A helix-borne leucine, flanked by small and hydrophobic side chains, lies at the centre of the site that this nanobody covers on its target, the ribosomal protein S18 acetylase RimI from Georgenia.

Target sequence: MGTVRTVEVRAVDPADTERLGRVLAEAYVSGAVIGPEDGYARDLRDVAGRLPHVVAVLAAYDGEEVLGGLTLTEAGTPEAEVAVAGELEIRMLAVAPQHQGRKVSLALLAAAEELGRAGGYDALVLSSLPAMSAAHRVYQRYGFDRVVERDWVADWDPQALADGTAPTLSVYRLPLEEPS

Starting nanobody: QVQLVESGGGLVQAGDSLRLSCAASGRIPVVFYQGWFRQALGKEREFVAVIRILGGSTYYTDSVKGRFTISRDNAKNTVYLQMNSLKPEDTAVYYCARSRYDDLDLFPDERYYDYWGQGTQVTVSS

Structure prediction before any mutation:
């Protein structure tokens, strides 16, 4: 590679966990995925608290600036929603609103793929809410397969589940087999 | 349960080449560095070479620069060390190792490697 400037993805530096948490929460709130008082915003902010319980937390950097991140997890851990044995699950993917576009999210996905292959995982997997239409396009263009049979109804809001208003999350899977 | 297995060691003459391989059996928790250390008889284990998974940057101890090349294949579970122009002082047990730490200052330090192979003997006679 030449000297082309690119977004740098790393494991989040422990000194940056609070900054990353704010970026993630702000991206979800500004994107109207959650309200500002939503308890999930607190979960997003608490990067340091989830580090011991997940496979990794990645941050995308431009110099000292944190642009976005994601959490990698796997079956049998607290943060996993859909992964089965052999799958590496992407959670909490977000990019700061002022850096929105495909470049940062594609860099984060590429890093997740590199790490998944190096770890011997069979696939990356993730779930996405129906309203996140731009994200769905990114996953499809990146090469994720839509796996409709694994879709699931959100169970984190008992009232919405009881009322029949809980959303169905779309599952995407990227096989990590040897290149042909 | 993860096992790292080295292969490709042996007895060679000075000036010869060898290629070491390191394969993982099963899934390893996500790692950021994969590399090689070596231990000569009666000496402490020393850093040889490492590759960072994200981006593919490589780093070498000074005594092997220009002679050794670390690489990964696209299969993700195998790391190689190509050793050219071998010298008697390269004689050692070679260990592959993997680190969960993504830190440029810590990759030469064996204490920050979480997974180790059992080693393969490389002997270079004059």
């Amino acid at each position: 590679m030449g000297t082309v400037r690119t977004v740098e993805v790393r494991a989040v530096d422990p000194a940056d966990t609070e900054r990353l948490g704010r970026v993630l929460a702000e991206a979800y709130v500004s994107g109207a995925v959650i309200g500002p008082e939503d308890g999930y915003a607190r979960d997003l902010r608490d990067v340091a608290g989830r580090l011991p319980h997940v496979v990794a937390v990645l941050a995308a950097y431009d110099g000292e600036e944190v642009l976005g991140g994601l959490t990698l997890t796997e079956a049998g851990t607290p943060e996993a929603e859909v992964a089965v044995a052999g799958e590496l699950e992407i959670r909490m993917l977000a990019v700061a609103p002022q850096h929105q576009g495909r470049k940062v999210s594609l860099a984060l996905l590429a890093a997740a793929e590199e790490l998944g292959r190096a770890g011997g995982y069979d696939a990356l997997v993730l779930s996405s809410l129906p309203a996140m239409s731009a994200a769905h396009r990114v996953y499809q263009r990146y090469g994720f397969d839509r796996v409709v049979e694994r879709d699931w109804v959100a169970d984190w809001d008992p009232q919405a589940l009881a009322d029949g208003t809980a959303p169905t999350l779309s599952v995407y899977r990227l096989p990590l087999e040897e290149p042909s | 349960q993860v096992q790292l297995v080295e292969s490709g060691g042996g007895l060679v003459q000075a000036g010869d080449s060898l290629r070491l391989s390191c394969a993982a059996s099963g899934r390893i928790p996500v790692v950021f560095y994969q590399g090689w250390f070596r231990q000569a008889l009666g000496k402490e284990r020393e850093f040889v070479a490492v590759i960072r998974i994200l981006g593919g940057s490589t780093y070498y101890t000074d005594s092997v620069k220009g002679r050794f090349t670390i690489s990964r294949d696209n299969a993700k579970n195998t790391v190689y060390l190509q050793m050219n122009s071998l010298k008697p002082e390269d004689t050692a047990v070679y260990y592959c190792a993997r680190s969960r730490y993504d830190d440029l200052d810590l990759f030469p330090d064996e204490r920050y490697y979480d997974y180790w192979g059992q080693g393969t003997q490389v002997t270079v006679s004059s």

Every structure and effect on binding described here comes from computation, not experiment. Numbering is sequential along each chain and follows no antibody scheme.

That leucine, target Leu115, meets binder Val30 and Phe32 from CDR1 and Ile53 and Leu54 from CDR2. Around them, binder Ile28, Arg52, Arg98 and Asp102 hydrogen-bond to the target's backbone. Each variant edits the running best, initially the starting nanobody.

R27N+I28T changes CDR1, where Arg27 lies against target Gly86, Gly120 and Tyr121 and pairs with Asp122, while binder Ile28 shares a backbone hydrogen bond with target Gly119. This variant's predicted affinity stays about level with the running best, so neither edit is kept. Asn27 finds no lasting partner, but Thr28 bonds to Gly119 and binder Val30 gains target Tyr121. Either the arginine's contacts matter little or other changes offset their loss.

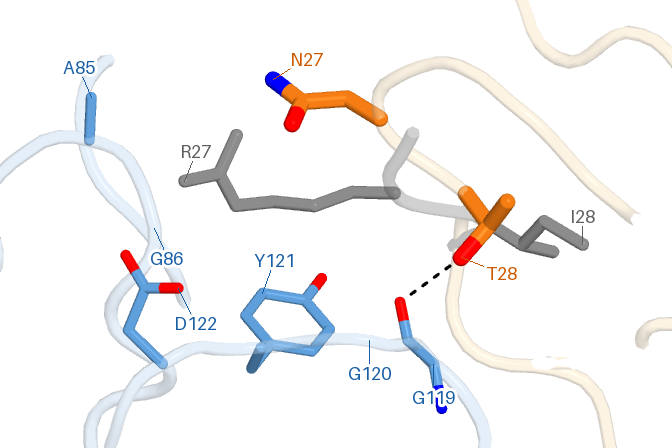
R27N+I28T near target Gly119, Tyr121 and Asp122, with old side chains gray, new ones orange and target residues blue. Each close-up shows one of several predicted models, with close polar atoms joined by dashes; the text follows the consensus of the predictions, so the two can differ.

Q34W+L54I replaces Gln34, which grazes target Ala118, and Leu54, which rests on target Ala111, Glu114 and Leu115. Per the model, binding moves upward, and both edits enter the running best. Trp34 has no steady contact, Ile54 keeps Ala111 and Leu115, and the backbone of binder Gly55 now bonds to Glu114. Tryptophan might help by bracing the loops, but the two effects cannot be separated.

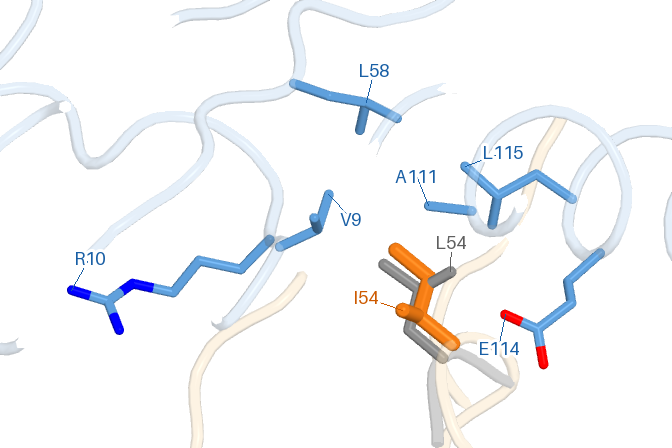
L54I beside target Ala111, Glu114 and Leu115.

F32M+D102F alters Phe32, seated among target Ala11, Leu58 and Leu115, and CDR3's Asp102, which touches target Arg10 and Ala11 and bonds to the latter's backbone. When the pair is introduced, predicted binding declines sharply. The model cannot place this nanobody reliably. Losing an aromatic anchor and a hydrogen-bonding side chain together may be too much.

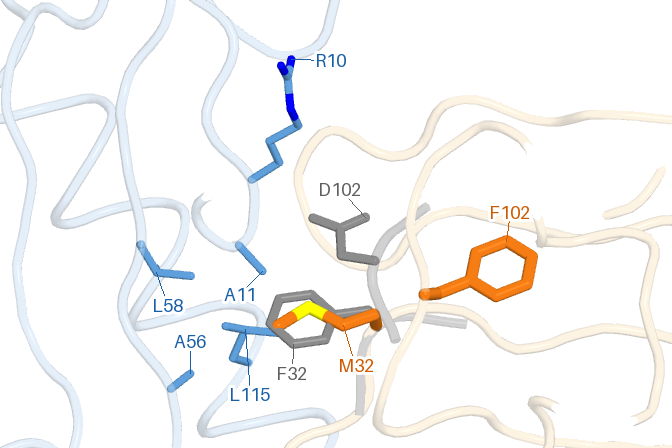
F32M+D102F with target Arg10, Ala11, Leu58 and Leu115.

G26E+F32S edits the same phenylalanine along with Gly26, which only skims target Gly119 and Gly120. The variant's computed affinity sinks far below the running best. Again no dependable arrangement emerges. Serine is probably too small and polar to cover the hydrophobic patch, although the glutamate may contribute.

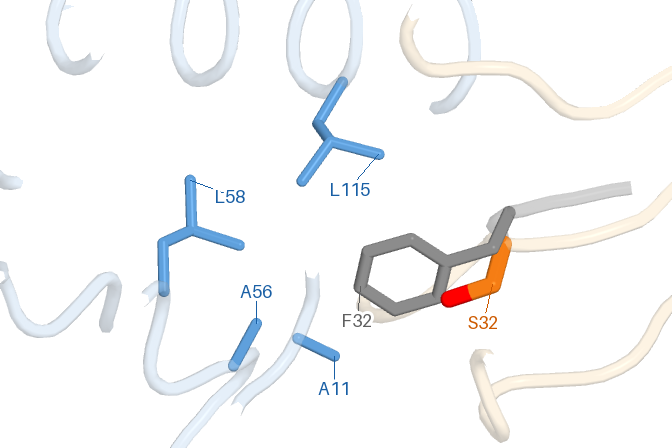
F32S among target Ala11, Ala56, Leu58 and Leu115.

I28T now comes alone, at the residue whose backbone bonds to target Gly119. Modelled binding moves upward, and Thr28 joins the running best. The backbone bond persists, so the contacts do not explain the gain. Threonine keeps isoleucine's branched shape while being more polar, which may suit a side chain with little target surface to cover.

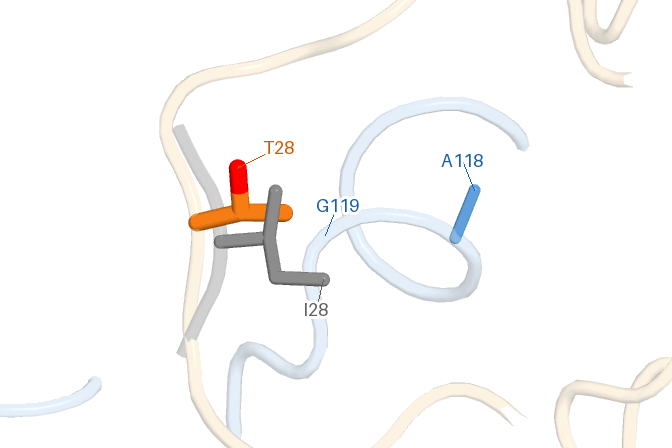
I28T next to target Ala118 and Gly119.

P29N+F32R exchanges Pro29, in slight contact with target Tyr121, and Phe32, on its patch of target Ala11, Leu58 and Leu115. With these edits, predicted binding declines steeply. No trustworthy placement results, plausibly because burying arginine's charge among hydrocarbons is costly. Three different replacements of Phe32 now point the same way, though each has a companion edit.

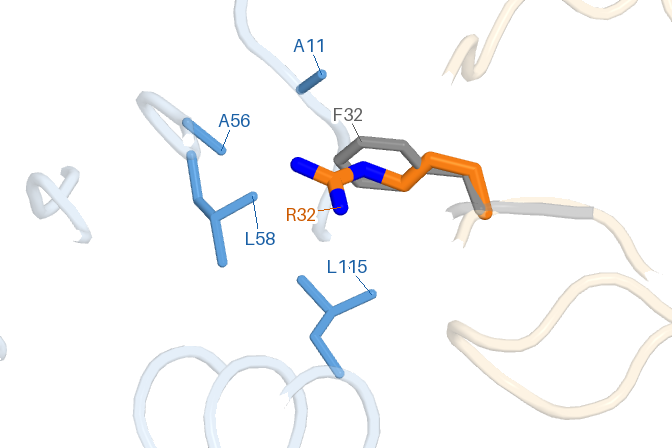
F32R, overlaid on the earlier design's pose, with target Ala11, Leu58 and Leu115.

G26A+D102Y adds a methyl to Gly26, at the fringe of target Gly119 and Gly120, and replaces Asp102, the partner of target Arg10 and Ala11. Affinity is expected to fall far below the running best. Tyr102 leans on Ala11 without the hydrogen bond, while binder Arg52 gains a salt bridge to target Glu8. A bulky ring seems a poor substitute for the backbone bond, though Ala26 could also strain its loop.

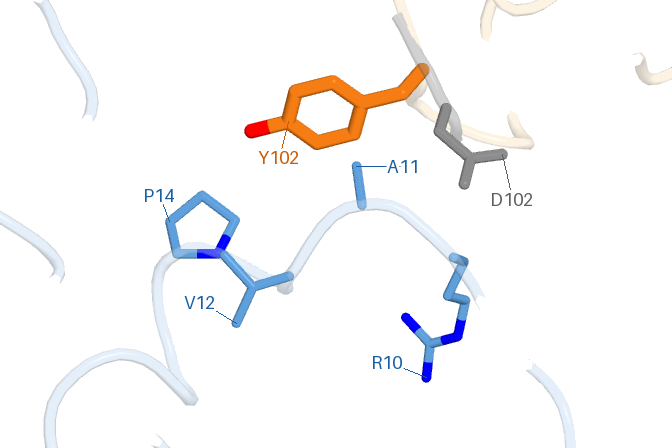
D102Y beside target Arg10, Ala11, Val12 and Pro14.

D102E lengthens that same aspartate, bonded to target Ala11, by one methylene. Per the model, binding moves downward. Glu102 keeps the charge, the hydrogen bond and the contacts with target Arg10 and Ala11, so no lost partner accounts for the result. The shorter, less flexible acid may simply make the bond more comfortably.

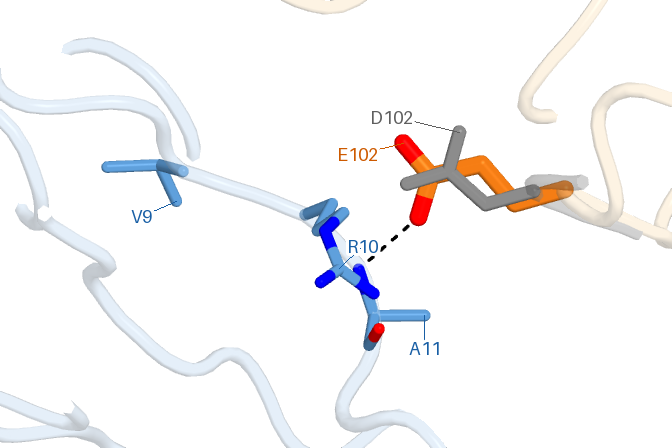
D102E with target Val9, Arg10 and Ala11.

R52V+I53L changes CDR2, where Arg52 bonds to the backbone of target Val9 and Ile53 sits against target Glu114, Leu115 and Ala118. Once both are introduced, computed binding declines greatly. Val52 has no stable partner, and Leu53 retains only Ala118. Binder Arg72 gains a salt bridge to Glu114, but this apparently cannot repay a weaker hold on both strand and helix.

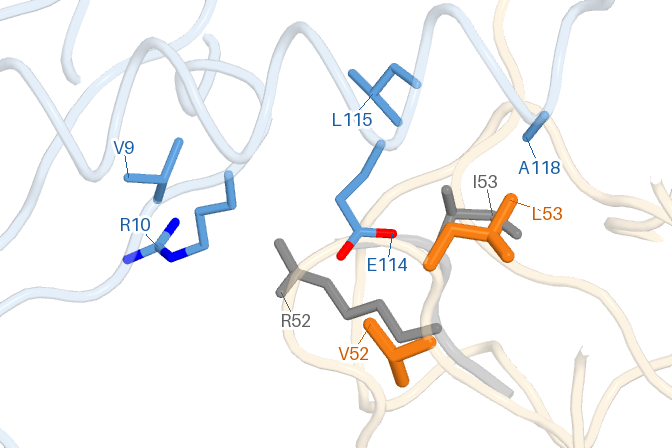
R52V+I53L near target Val9, Glu114, Leu115 and Ala118.

G26Y+P29R enlarges two peripheral residues, Gly26 beside target Gly119 and Gly120, and Pro29 beside target Tyr121. The variant's predicted affinity sinks below the running best. Tyr26 finds nothing to hold and Arg29 only brushes the target loop, although binder Arg27 gains target Gly120 and a salt bridge to Asp122. The added bulk probably buries too little surface to be useful.

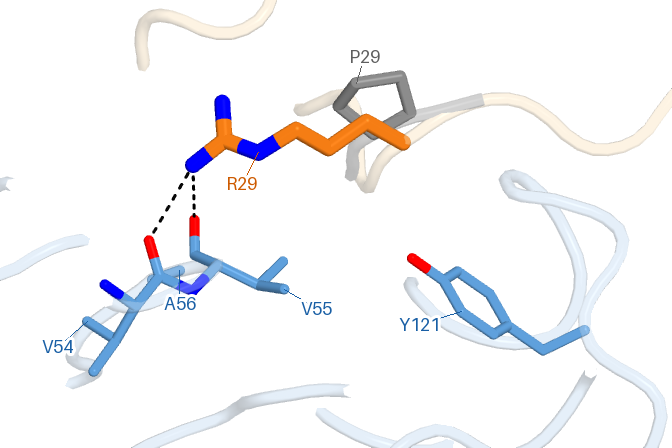
P29R near target Val55, Ala56 and Tyr121.

P29G+I54L removes the proline that grazes target Tyr121 and restores leucine where Ile54 now touches target Val9, Ala111 and Leu115. In the model, binding moves upward, making this the running best. Gly29 forms a backbone hydrogen bond with target Gly119, Leu54 keeps the same partners, and binder Arg72 pairs with target Glu114. Unlike proline, glycine has an amide hydrogen and great backbone freedom, a plausible source of the gain, though neither edit is tested alone.

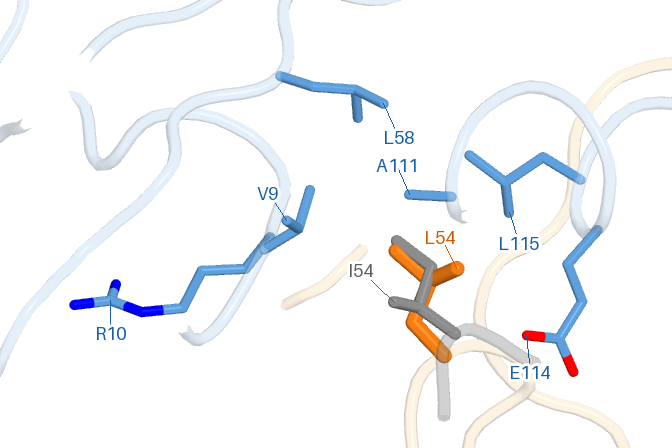
I54L among target Val9, Ala111 and Leu115.

V30N+D102A replaces Val30, nestled against target Val55, Leu88 and Leu115, and Asp102, bonded to target Ala11. When these edits enter, predicted binding declines sharply. Asn30 bonds to the backbone of Val55 but leaves both leucines, and Ala102 hardly reaches Ala11. Lost hydrophobic burial and the missing carboxylate probably both count.

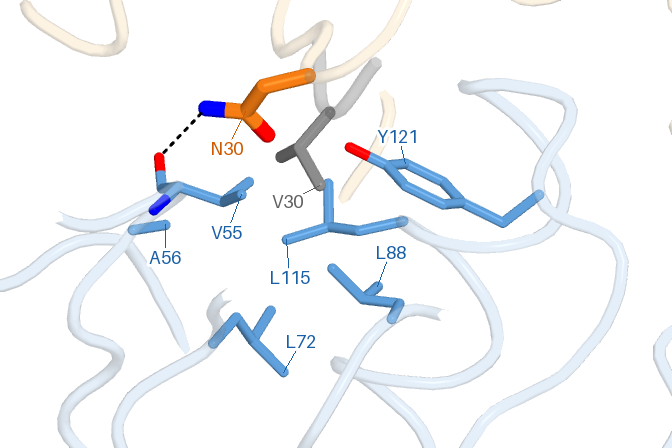
V30N with target Val55, Leu88 and Leu115.

G29F+V30N pairs the same valine edit with a change at Gly29, the backbone partner of target Gly119. This variant's modelled affinity drops far below the running best. Phe29 loses that bond and merely skirts target Val55 and Tyr121, while Asn30 again trades the leucines for a hydrogen bond. Since binder Asp102 is intact, disturbing this part of CDR1 appears sufficient for a large loss.

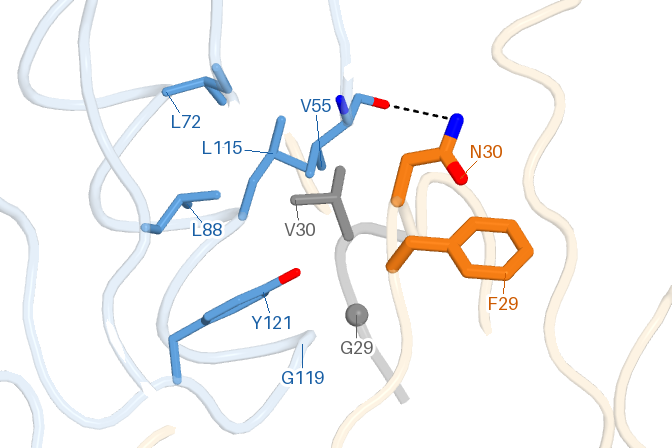
G29F+V30N near target Val55, Leu88, Gly119 and Tyr121.

R27Y+D102Q substitutes Arg27, lying along target Gly120 and Tyr121, and Asp102, on target Ala11. Per the model, binding moves downward. Tyr27 hydrogen-bonds to target Glu74 and Tyr121, and Gln102 preserves the Ala11 bond, but binder Arg52 and Leu54 both lose target Val9. Those losses, or the missing negative charge, may outweigh the new bonds.

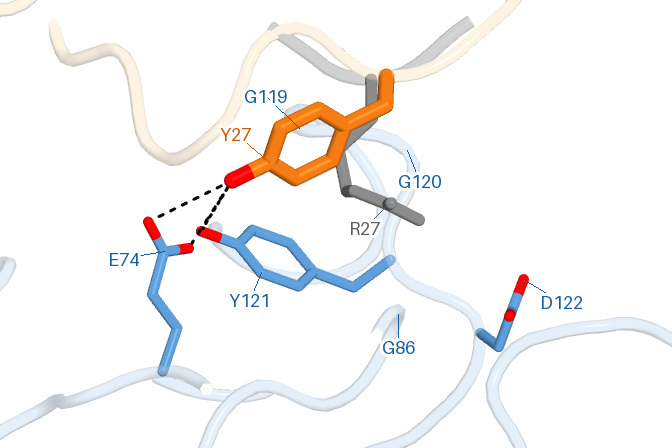
R27Y beside target Glu74, Gly120 and Tyr121.

R52W+R98Y puts aromatic rings in place of arginines that bond to the target backbone, Arg52 at target Val9 and CDR3's Arg98 at target Ala118. With the pair in place, predicted binding declines. Neither ring engages the target steadily, although framework Asn77 gains contacts with target Arg117 and Ala118. Arginine's long reach and hydrogen-bond donors probably suit these backbone sites better.

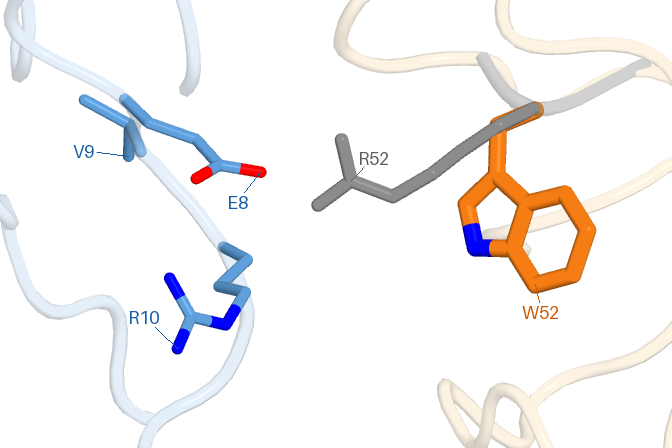
R52W with target Glu8, Val9 and Arg10.

T28I+L54W reverts Thr28, bonded to target Gly119, and enlarges Leu54, which contacts target Val9, Ala111 and Leu115. The variant's computed affinity sinks far below the running best. Ile28 keeps its bond, and Trp54 spreads onto target Arg10, Leu58 and Glu114 and bonds to the backbone of Ala111. These richer contacts do not explain the loss. The indole may crowd the site, and the reversion undoes an earlier gain.

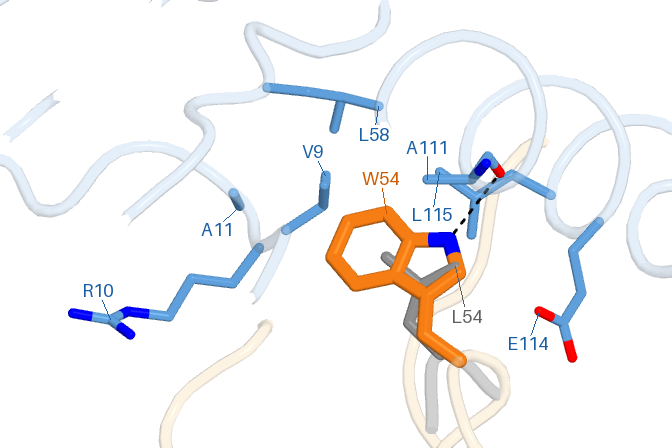
L54W among target Val9, Leu58, Ala111 and Leu115.

G29I+V31L changes Gly29, bonded to target Gly119, and Val31, in marginal contact with target Leu115. Modelled binding moves downward relative to the running best. Ile29 retains its backbone bond, but binder Thr28 loses its own, and Leu31 remains marginal. A branched residue at position 29 may shift the loop away from its best alignment.

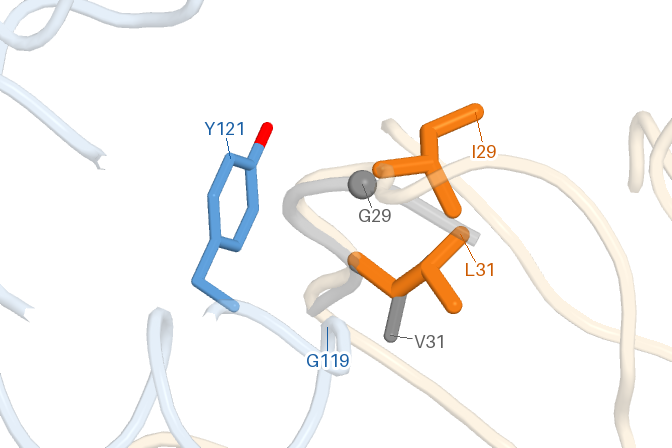
G29I+V31L near target Gly119 and Tyr121.

R27K+V30A swaps Arg27, against target Gly120 and Tyr121, and trims Val30, against target Val55, Leu88 and Leu115. When both are introduced, predicted binding declines. Lys27 keeps Gly120 and pairs with target Asp122, but Ala30 reaches only Val55, and binder Gly29 loses its backbone bond. Alanine is likely too short to fill the valine's hollow.

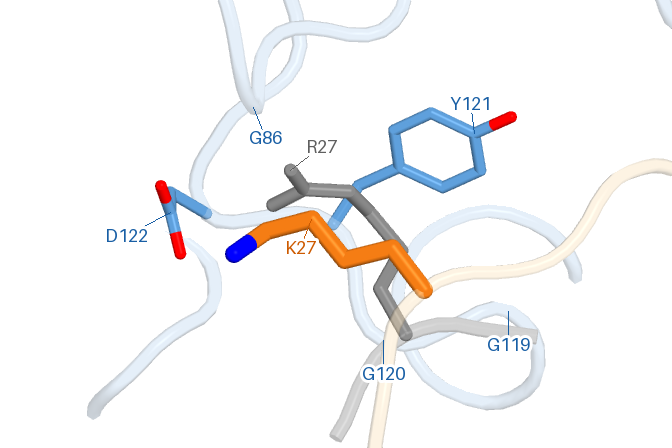
R27K beside target Gly120, Tyr121 and Asp122.

The overall best is the design produced by P29G+I54L. With position 54 back at leucine, it differs from the start by I28T+P29G+Q34W. Its interface is modelled with confidence, and its predicted binding is far better than the starting nanobody's.

Final sequence: QVQLVESGGGLVQAGDSLRLSCAASGRTGVVFYWGWFRQALGKEREFVAVIRILGGSTYYTDSVKGRFTISRDNAKNTVYLQMNSLKPEDTAVYYCARSRYDDLDLFPDERYYDYWGQGTQVTVSS

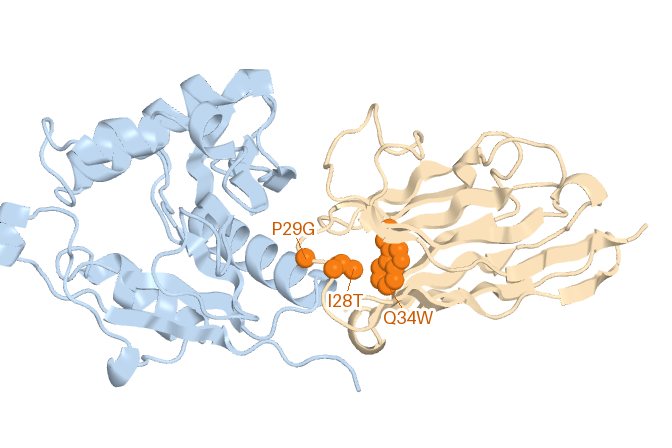
The whole final complex, with the target pale blue, the binder pale orange and side chains that differ from the start as orange spheres.

The predictions favor a closely fitted hydrophobic cluster around target Leu115. On the binder, that means an aromatic Phe32, a compact Val30 reaching target Val55 and Leu88, and medium aliphatic side chains on the helix: isoleucine at 53, and leucine or isoleucine at 54. Most of this evidence comes from paired edits, so individual preferences remain inferences.

Around the cluster, they favor hydrogen bonds to the target's backbone. Binder Thr28 and Gly29 use their own backbones to meet target Gly119, binder Arg52 reaches target Val9, and binder Arg98 and Asn77 reach target Ala118. Binder Asp102 meets target Ala11 and is preferred even over glutamate. A salt bridge from framework Arg72 to target Glu114 completes the rim, while binder Trp34 is carried along without a demonstrated role of its own.

The predictions argue against replacing Phe32 or Asp102, shrinking Val30 or making it polar, adding bulk at binder positions 26, 29 or 54, and giving up the backbone-binding arginines. Extra salt bridges at the edge do not make up for such changes in any variant modelled here.